# A nanobody against yeast Cx9C motif-containing protein 4

The surface covered by this nanobody is a patch of helices and loops on mitochondrial Cx9C motif-containing protein 4 from Saccharomyces cerevisiae. Its helices present mostly hydrophobic side chains, while an adjoining loop carries a glutamine, a tyrosine and two aspartates. All structures and binding effects described here were computed, not measured in a laboratory.

Target sequence: MSNPCQKEACAIQDCLLSHQYDDAKCAKVIDQLYICCSKFYNDNGKDSRSPCCPLPSLLELKMKQRKLTPGDS

Starting nanobody: QVQLVESGGALVQPGGSLRLSCAASGFTYDNYVMRWYRQAPGKEREWVAYIESIGGRTSYEDSVKGRFTISRDDARNTVYLQMNSLKPEDTAVYYCAKLILGPSIGLDDSWGQGTQVTVSS

Structure prediction before any mutation:
Amino acid sequence: MSNPCQKEACAIQDCLLSHQYDDAKCAKVIDQLYICCSKFYNDNGKDSRSPCCPLPSLLELKMKQRKLTPGDS
Amino acid sequence: QVQLVESGGALVQPGGSLRLSCAASGFTYDNYVMRWYRQAPGKEREWVAYIESIGGRTSYEDSVKGRFTISRDDARNTVYLQMNSLKPEDTAVYYCAKLILGPSIGLDDSWGQGTQVTVSS
């Protein structure tokens, strides 16, 4: 069984490696991880954990900085 | 918060050598990539080299391969760029950057102020 948001995390790693770790070129796939993790916390509660997701407080900060809408629950 | 300070930039003659340092302070994370970039006047920033924290894998932009070496000193929390056989086209402001990986991805807001390298012909 895969970890929550593992596919999104793998896509980021693939993108970063192919762009010499220039995260600016991988912004779309990074945003998709944050959206996935927001839904994960909405569906499972903020005490839930995935190794592929930042903790809820850091996730909120990063989504605000990147102007992403948190997932609805 | 991670803070990065570049140093070691100077004016050198073609064929000379310099060693740039990137000292990190603040929070430390195990899984990261340290990168060097450079920006010449009127040009876009370009990638130069990276080193992975886990495994120590390095990679270099083609024009610097064999001349530049990136390395780490974990005890000093410092990354180096040894630049040999310098050419006038290496003239630029050199920046280091730290990209944090894993669930902390996106914490990479750490760029230094840059250090000027000038190779006069």
């Amino acid at each position: 069984m895969s970890n929550p948001c593992q596919k999104e995390a793998c896509a980021i790693q693939d993108c970063l490696l192919s762009h010499q770790y220039d995260d600016a070129k991988c912004a779309k796939v990074i945003d998709q991880l944050y959206i996935c993790c927001s839904k994960f916390y909405n569906d499972n509660g903020k005490d839930s954990r995935s190794p592929c997701c930042p903790l809820p407080s850091l996730l909120e900060l990063k989504m605000k900085q990147r102007k992403l809408t948190p997932g609805d629950s | 918060q991670v803070q990065l300070v570049e140093s070691g930039g100077a004016l050198v003659q073609p064929g000379g050598s310099l060693r740039l340092s990137c000292a990190a302070s603040g929070f430390t994370y195990d899984n990261y990539v340290m990168r060097w970039y450079r920006q010449a006047p009127g040009k876009e920033r370009e990638w130069v080299a990276y080193i992975e924290s886990i495994g120590g894998r390095t990679s270099y932009e083609d024009s610097v391969k064999g001349r530049f070496t990136i390395s780490r000193d974990d005890a000093r929390n410092t990354v180096y760029l040894q630049m040999n056989s310098l050419k006038p086209e290496d003239t630029a402001v050199y920046y280091c950057a730290k990209l944090i990986l894993g669930p902390s991805i996106g914490l990479d807001d750490s760029w230094g102020q840059g250090t000027q390298v000038t190779v006069s012909s």

Residues are numbered sequentially along each chain, not by an antibody scheme. Each round made one swap in the parent sequence, meaning the best design up to that point.

## CDR2 and CDR1

Round 1 tried Glu52→Lys, a charge reversal in CDR2. The starting nanobody had no reliable placement on the target, so the glutamate's partners were unknown. The swap scored below the parent sequence and was dropped. The variant could not be placed reliably either, leaving no contacts to explain the result.

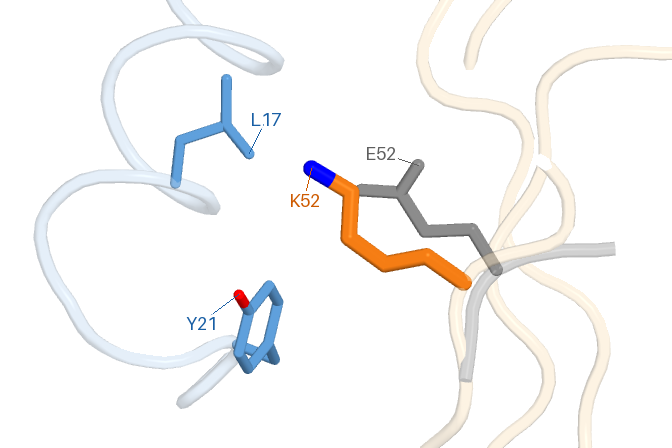
Glu52→Lys with target Leu17 and Tyr21; close-ups show the old side chain in gray, the new one in orange and target residues in blue. The close-ups each come from a single predicted structure, whose polar contacts are dashed; the discussion ignores those that don't recur across predictions.

Round 2 replaced the same glutamate with a shorter, neutral amide, Glu52→Asn. This was predicted to weaken binding and was discarded. The binding geometry remained uncertain, as did the cause.

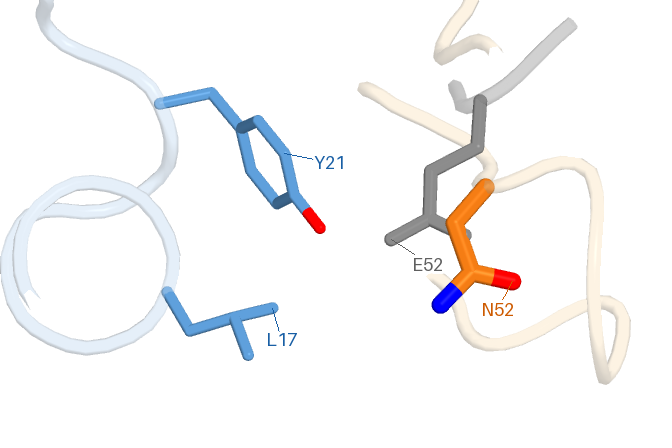
Glu52→Asn with target Leu17 and Tyr21.

In round 3, Val33→Phe enlarged a CDR1 residue whose contacts were likewise unknown. The swap was predicted to be harmful, so valine stayed. No trustworthy complex emerged to show why.

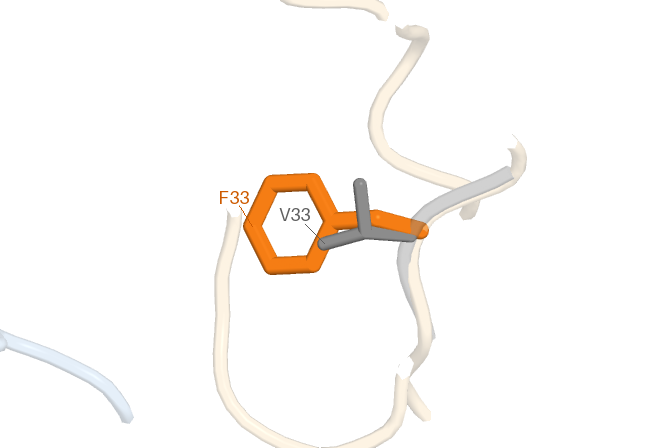
Val33→Phe, with the old binder laid onto the new pose and no target residue near enough to draw.

## CDR3 and the target's acidic loop

Round 4 removed a negative charge from CDR3 with Asp109→Ser; the aspartate had no assignable partners. The variant scored above the parent sequence and replaced it. The nanobody now had a credible placement, with Ser109 hydrogen-bonded to target Asp23. A neutral hydroxyl plausibly suited a spot where two carboxylates would repel each other.

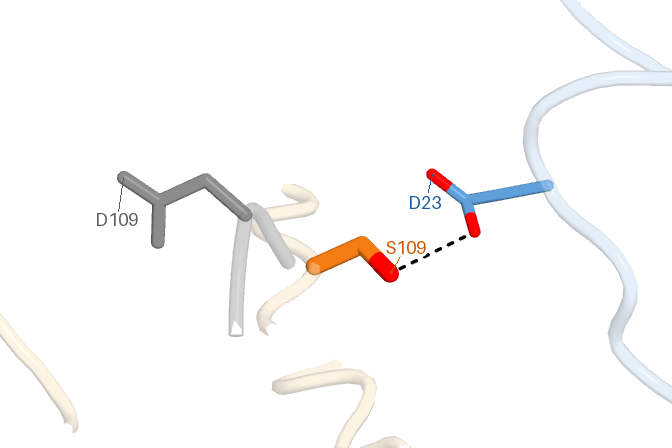
Asp109→Ser with target Asp23, the old binder laid onto the new pose.

## Around target Tyr21

Round 5 applied Glu52→Lys to the new parent sequence, in which the glutamate lay against target Tyr21 and hydrogen-bonded to it. The swap was predicted to weaken binding and was not kept. Lysine retained a hydrogen bond but lost the packing. Binder Ile105 gained contacts with target Leu16, Ile30 and Tyr34, while binder Tyr50 left target Gln20 and binder Leu107 left target Ile30. A looser fit around the target loop may have outweighed the gains.

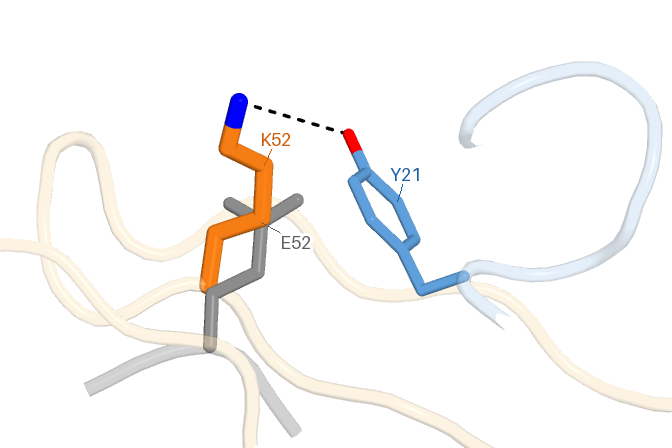
Glu52→Lys with target Tyr21.

Round 6, Tyr50→Val, shortened a CDR2 residue that rested against target Gln20 and Tyr21. It scored far below the parent sequence and was rejected. The complex could no longer be modelled with confidence, suggesting that valine could not replace the ring's reach and broad face.

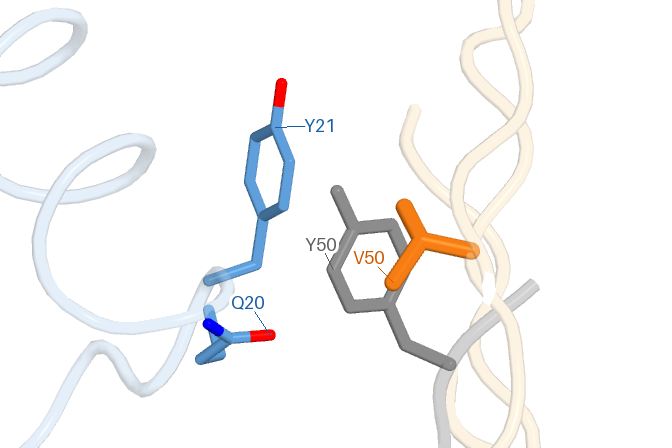
Tyr50→Val with target Gln20 and Tyr21.

Round 7 tested Arg35→Lys in CDR1. The arginine packed against target Tyr21, hydrogen-bonded to its backbone and formed a salt bridge with target Asp23. The swap was predicted to be harmless but offered no clear gain, so arginine stayed. Lysine reproduced these interactions, probably because it too is long and positively charged. Elsewhere, binder Ser109 lost its hydrogen bond to target Asp23, and the backbone of binder Leu107 gained one to target Tyr34.

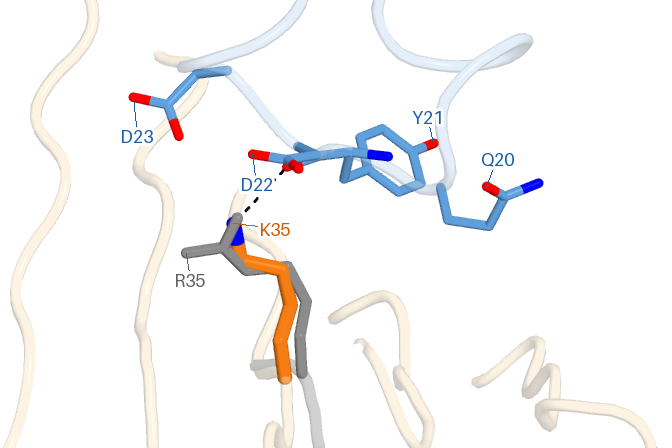
Arg35→Lys with target Gln20, Tyr21, Asp22 and Asp23.

## CDR3 and CDR1 across the helices and loops

In round 8, Gly102→Glu added a side chain at a CDR3 position with no consistent target contact. It was predicted to be helpful and joined Ser109 in the parent sequence. Glu102 only grazed target Pro51. Binder Leu99 also lost contact with target Tyr21, and binder Asp108 came near the like-charged target Asp23, so the contacts did not explain the gain.

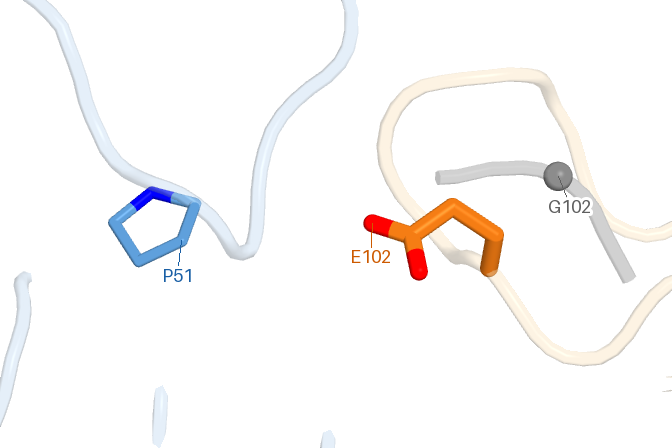
Gly102→Glu with target Pro51.

Round 9 made Ser109→Thr, where serine was hydrogen-bonding to target Asp23 through both side chain and backbone. The variant scored below the parent sequence and was set aside. Threonine kept only the side-chain bond. Binder Arg35 stopped packing against target Tyr21, although binder Leu99 regained that residue and binder Asp108 settled against target Lys62. The extra methyl group may have disturbed the local fit.

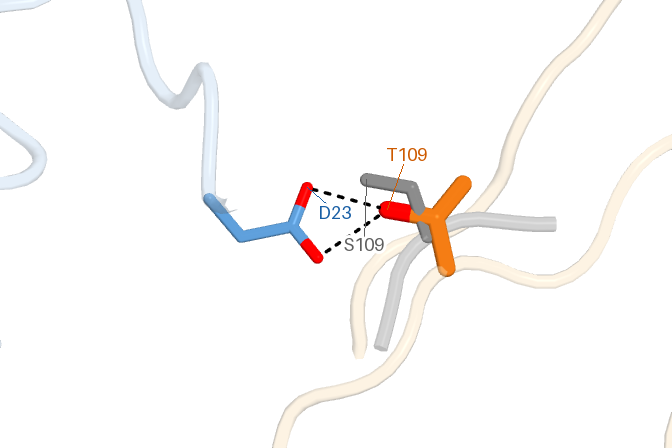
Ser109→Thr with target Asp23.

Round 10 introduced Leu101→Phe at a CDR3 residue that touched target Tyr21. It scored about level with the parent sequence and was not adopted. The ring lay against target Ala9, Ile12 and Leu16 instead. Among other shifts, binder Leu107 left target Ile12, and binder Asp108 lost a salt bridge with target Lys62. The gains and losses apparently cancelled.

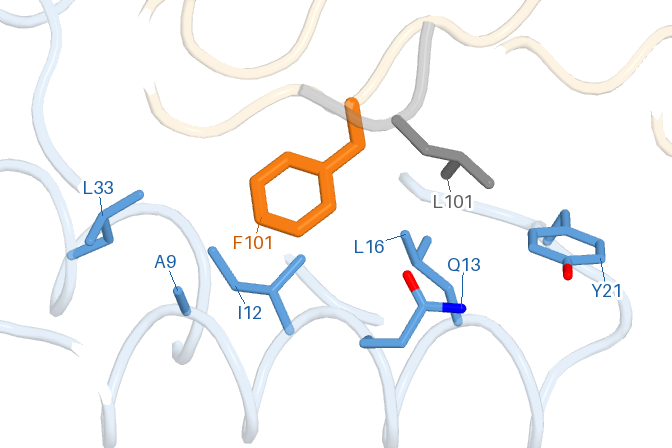
Leu101→Phe with target Ala9, Ile12, Gln13, Leu16, Tyr21 and Leu33.

In round 11, Arg35→Tyr put an aromatic ring in place of the arginine linking target Tyr21 and Asp23. This was predicted to weaken binding greatly and was discarded. No dependable placement remained. Since lysine had been tolerated, the likely requirement was a flexible, positive side chain able to pair with that aspartate.

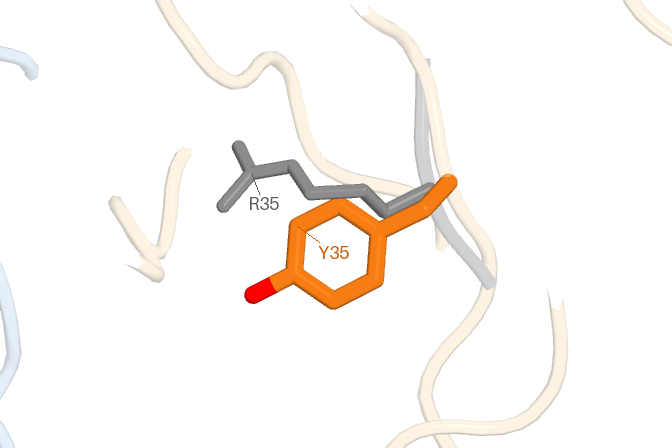
Arg35→Tyr, with the old binder laid onto the new pose and no target residue near enough to draw.

Round 12 tried Pro103→Tyr in CDR3, where proline leaned on target Cys52. Predicted binding hardly changed, and proline was retained. Tyrosine kept that contact, reached target Ala9, Ile12 and Leu33, and hydrogen-bonded to the Ala9 backbone. Binder Leu101 lost target Tyr21 while binder Leu99 regained it. Giving up proline's rigidity may have offset the added contacts.

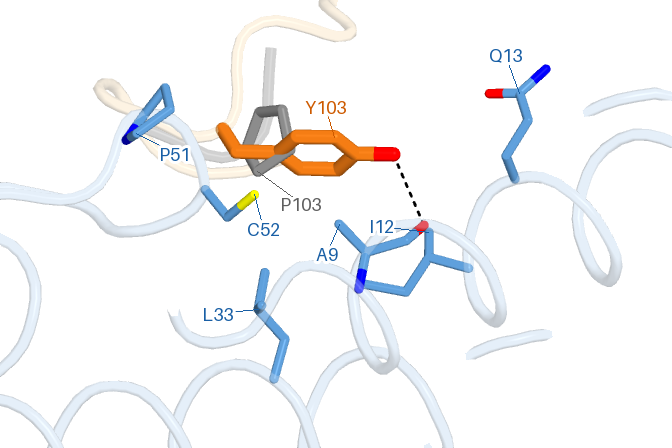
Pro103→Tyr with target Ala9, Ile12, Gln13, Leu33, Pro51 and Cys52.

Round 13, Leu101→Trp, again replaced the leucine beside target Tyr21. The swap was predicted to strengthen binding and entered the parent sequence. Tryptophan covered target Ala9, Ile12, Leu16 and Leu33 and hydrogen-bonded to target Gln13. Neighboring contacts shifted much as with phenylalanine, but binder Leu107 also reached target Leu16. The larger ring and its NH donor probably supplied what phenylalanine lacked.

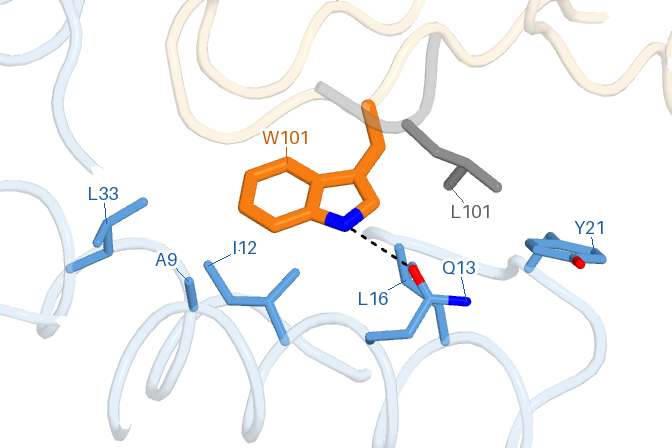
Leu101→Trp with target Ala9, Ile12, Gln13, Leu16, Tyr21 and Leu33.

Round 14 made Leu99→Lys at a CDR3 residue nestled against target Leu16, Tyr21 and Asp23. Predicted to be very harmful, the swap was rejected. The nanobody's placement became uncertain. Despite the nearby aspartate, a charge was probably costly in this partly hydrophobic spot, where binder Arg35 already provided a positive partner.

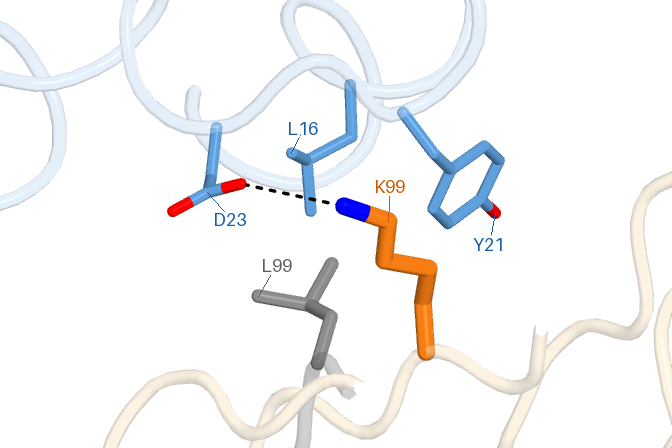
Leu99→Lys with target Leu16, Tyr21 and Asp23.

In round 15, Trp101→Met put a flexible chain in place of the ring spanning target Ala9, Ile12, Gln13, Leu16 and Leu33. It scored below the parent sequence, so tryptophan stayed. Methionine touched only target Leu16 and Tyr21, and the surrounding contacts largely reverted to those seen with leucine. Recovering the salt bridge from binder Asp108 to target Lys62 apparently did not repay the lost helix coverage and hydrogen bond.

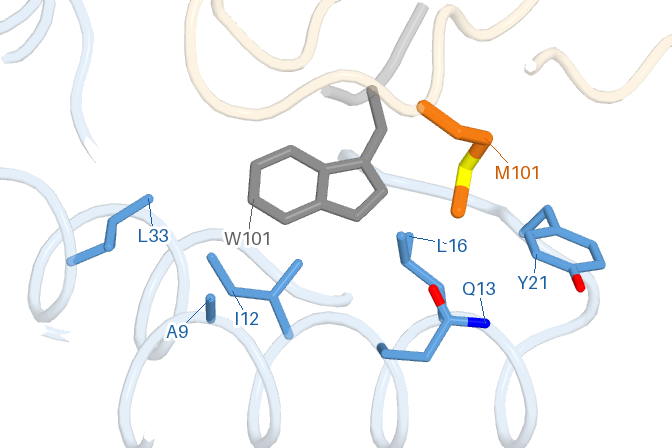
Trp101→Met with target Ala9, Ile12, Gln13, Leu16, Tyr21 and Leu33.

## The whole interface

The best design carried Leu101→Trp/Gly102→Glu/Asp109→Ser. It scored far above the starting nanobody, and its interface was predicted with moderate confidence.

Final sequence: QVQLVESGGALVQPGGSLRLSCAASGFTYDNYVMRWYRQAPGKEREWVAYIESIGGRTSYEDSVKGRFTISRDDARNTVYLQMNSLKPEDTAVYYCAKLIWEPSIGLDSSWGQGTQVTVSS

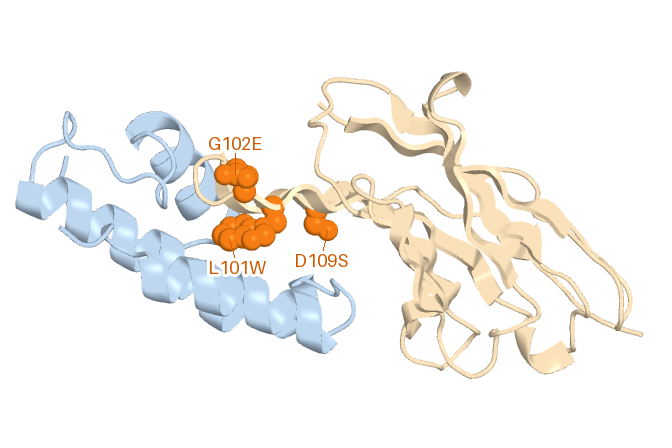
The final complex, with the target in pale blue, the binder in pale orange and side chains that differ from the start as orange spheres.

The predictions favored a binder that enclosed target Tyr21 and complemented target Asp23. On the binder, that meant valine at 33, arginine or lysine at 35, an aromatic tyrosine at 50, glutamate at 52, a hydrophobic leucine at 99 and a small, neutral serine at 109. Against the helices, they favored tryptophan at 101, combining a broad ring with a hydrogen-bond donor. Glutamate at 102 was preferred for unclear reasons, and tyrosine at 103 brought no advantage over proline. Binder Leu107 and framework residues Tyr37 and Trp47 also met the target but were never varied.

The changes to avoid most, by these predictions, were losing the positive side chain at 35, shrinking the ring at 50 and placing a lysine charge at 99.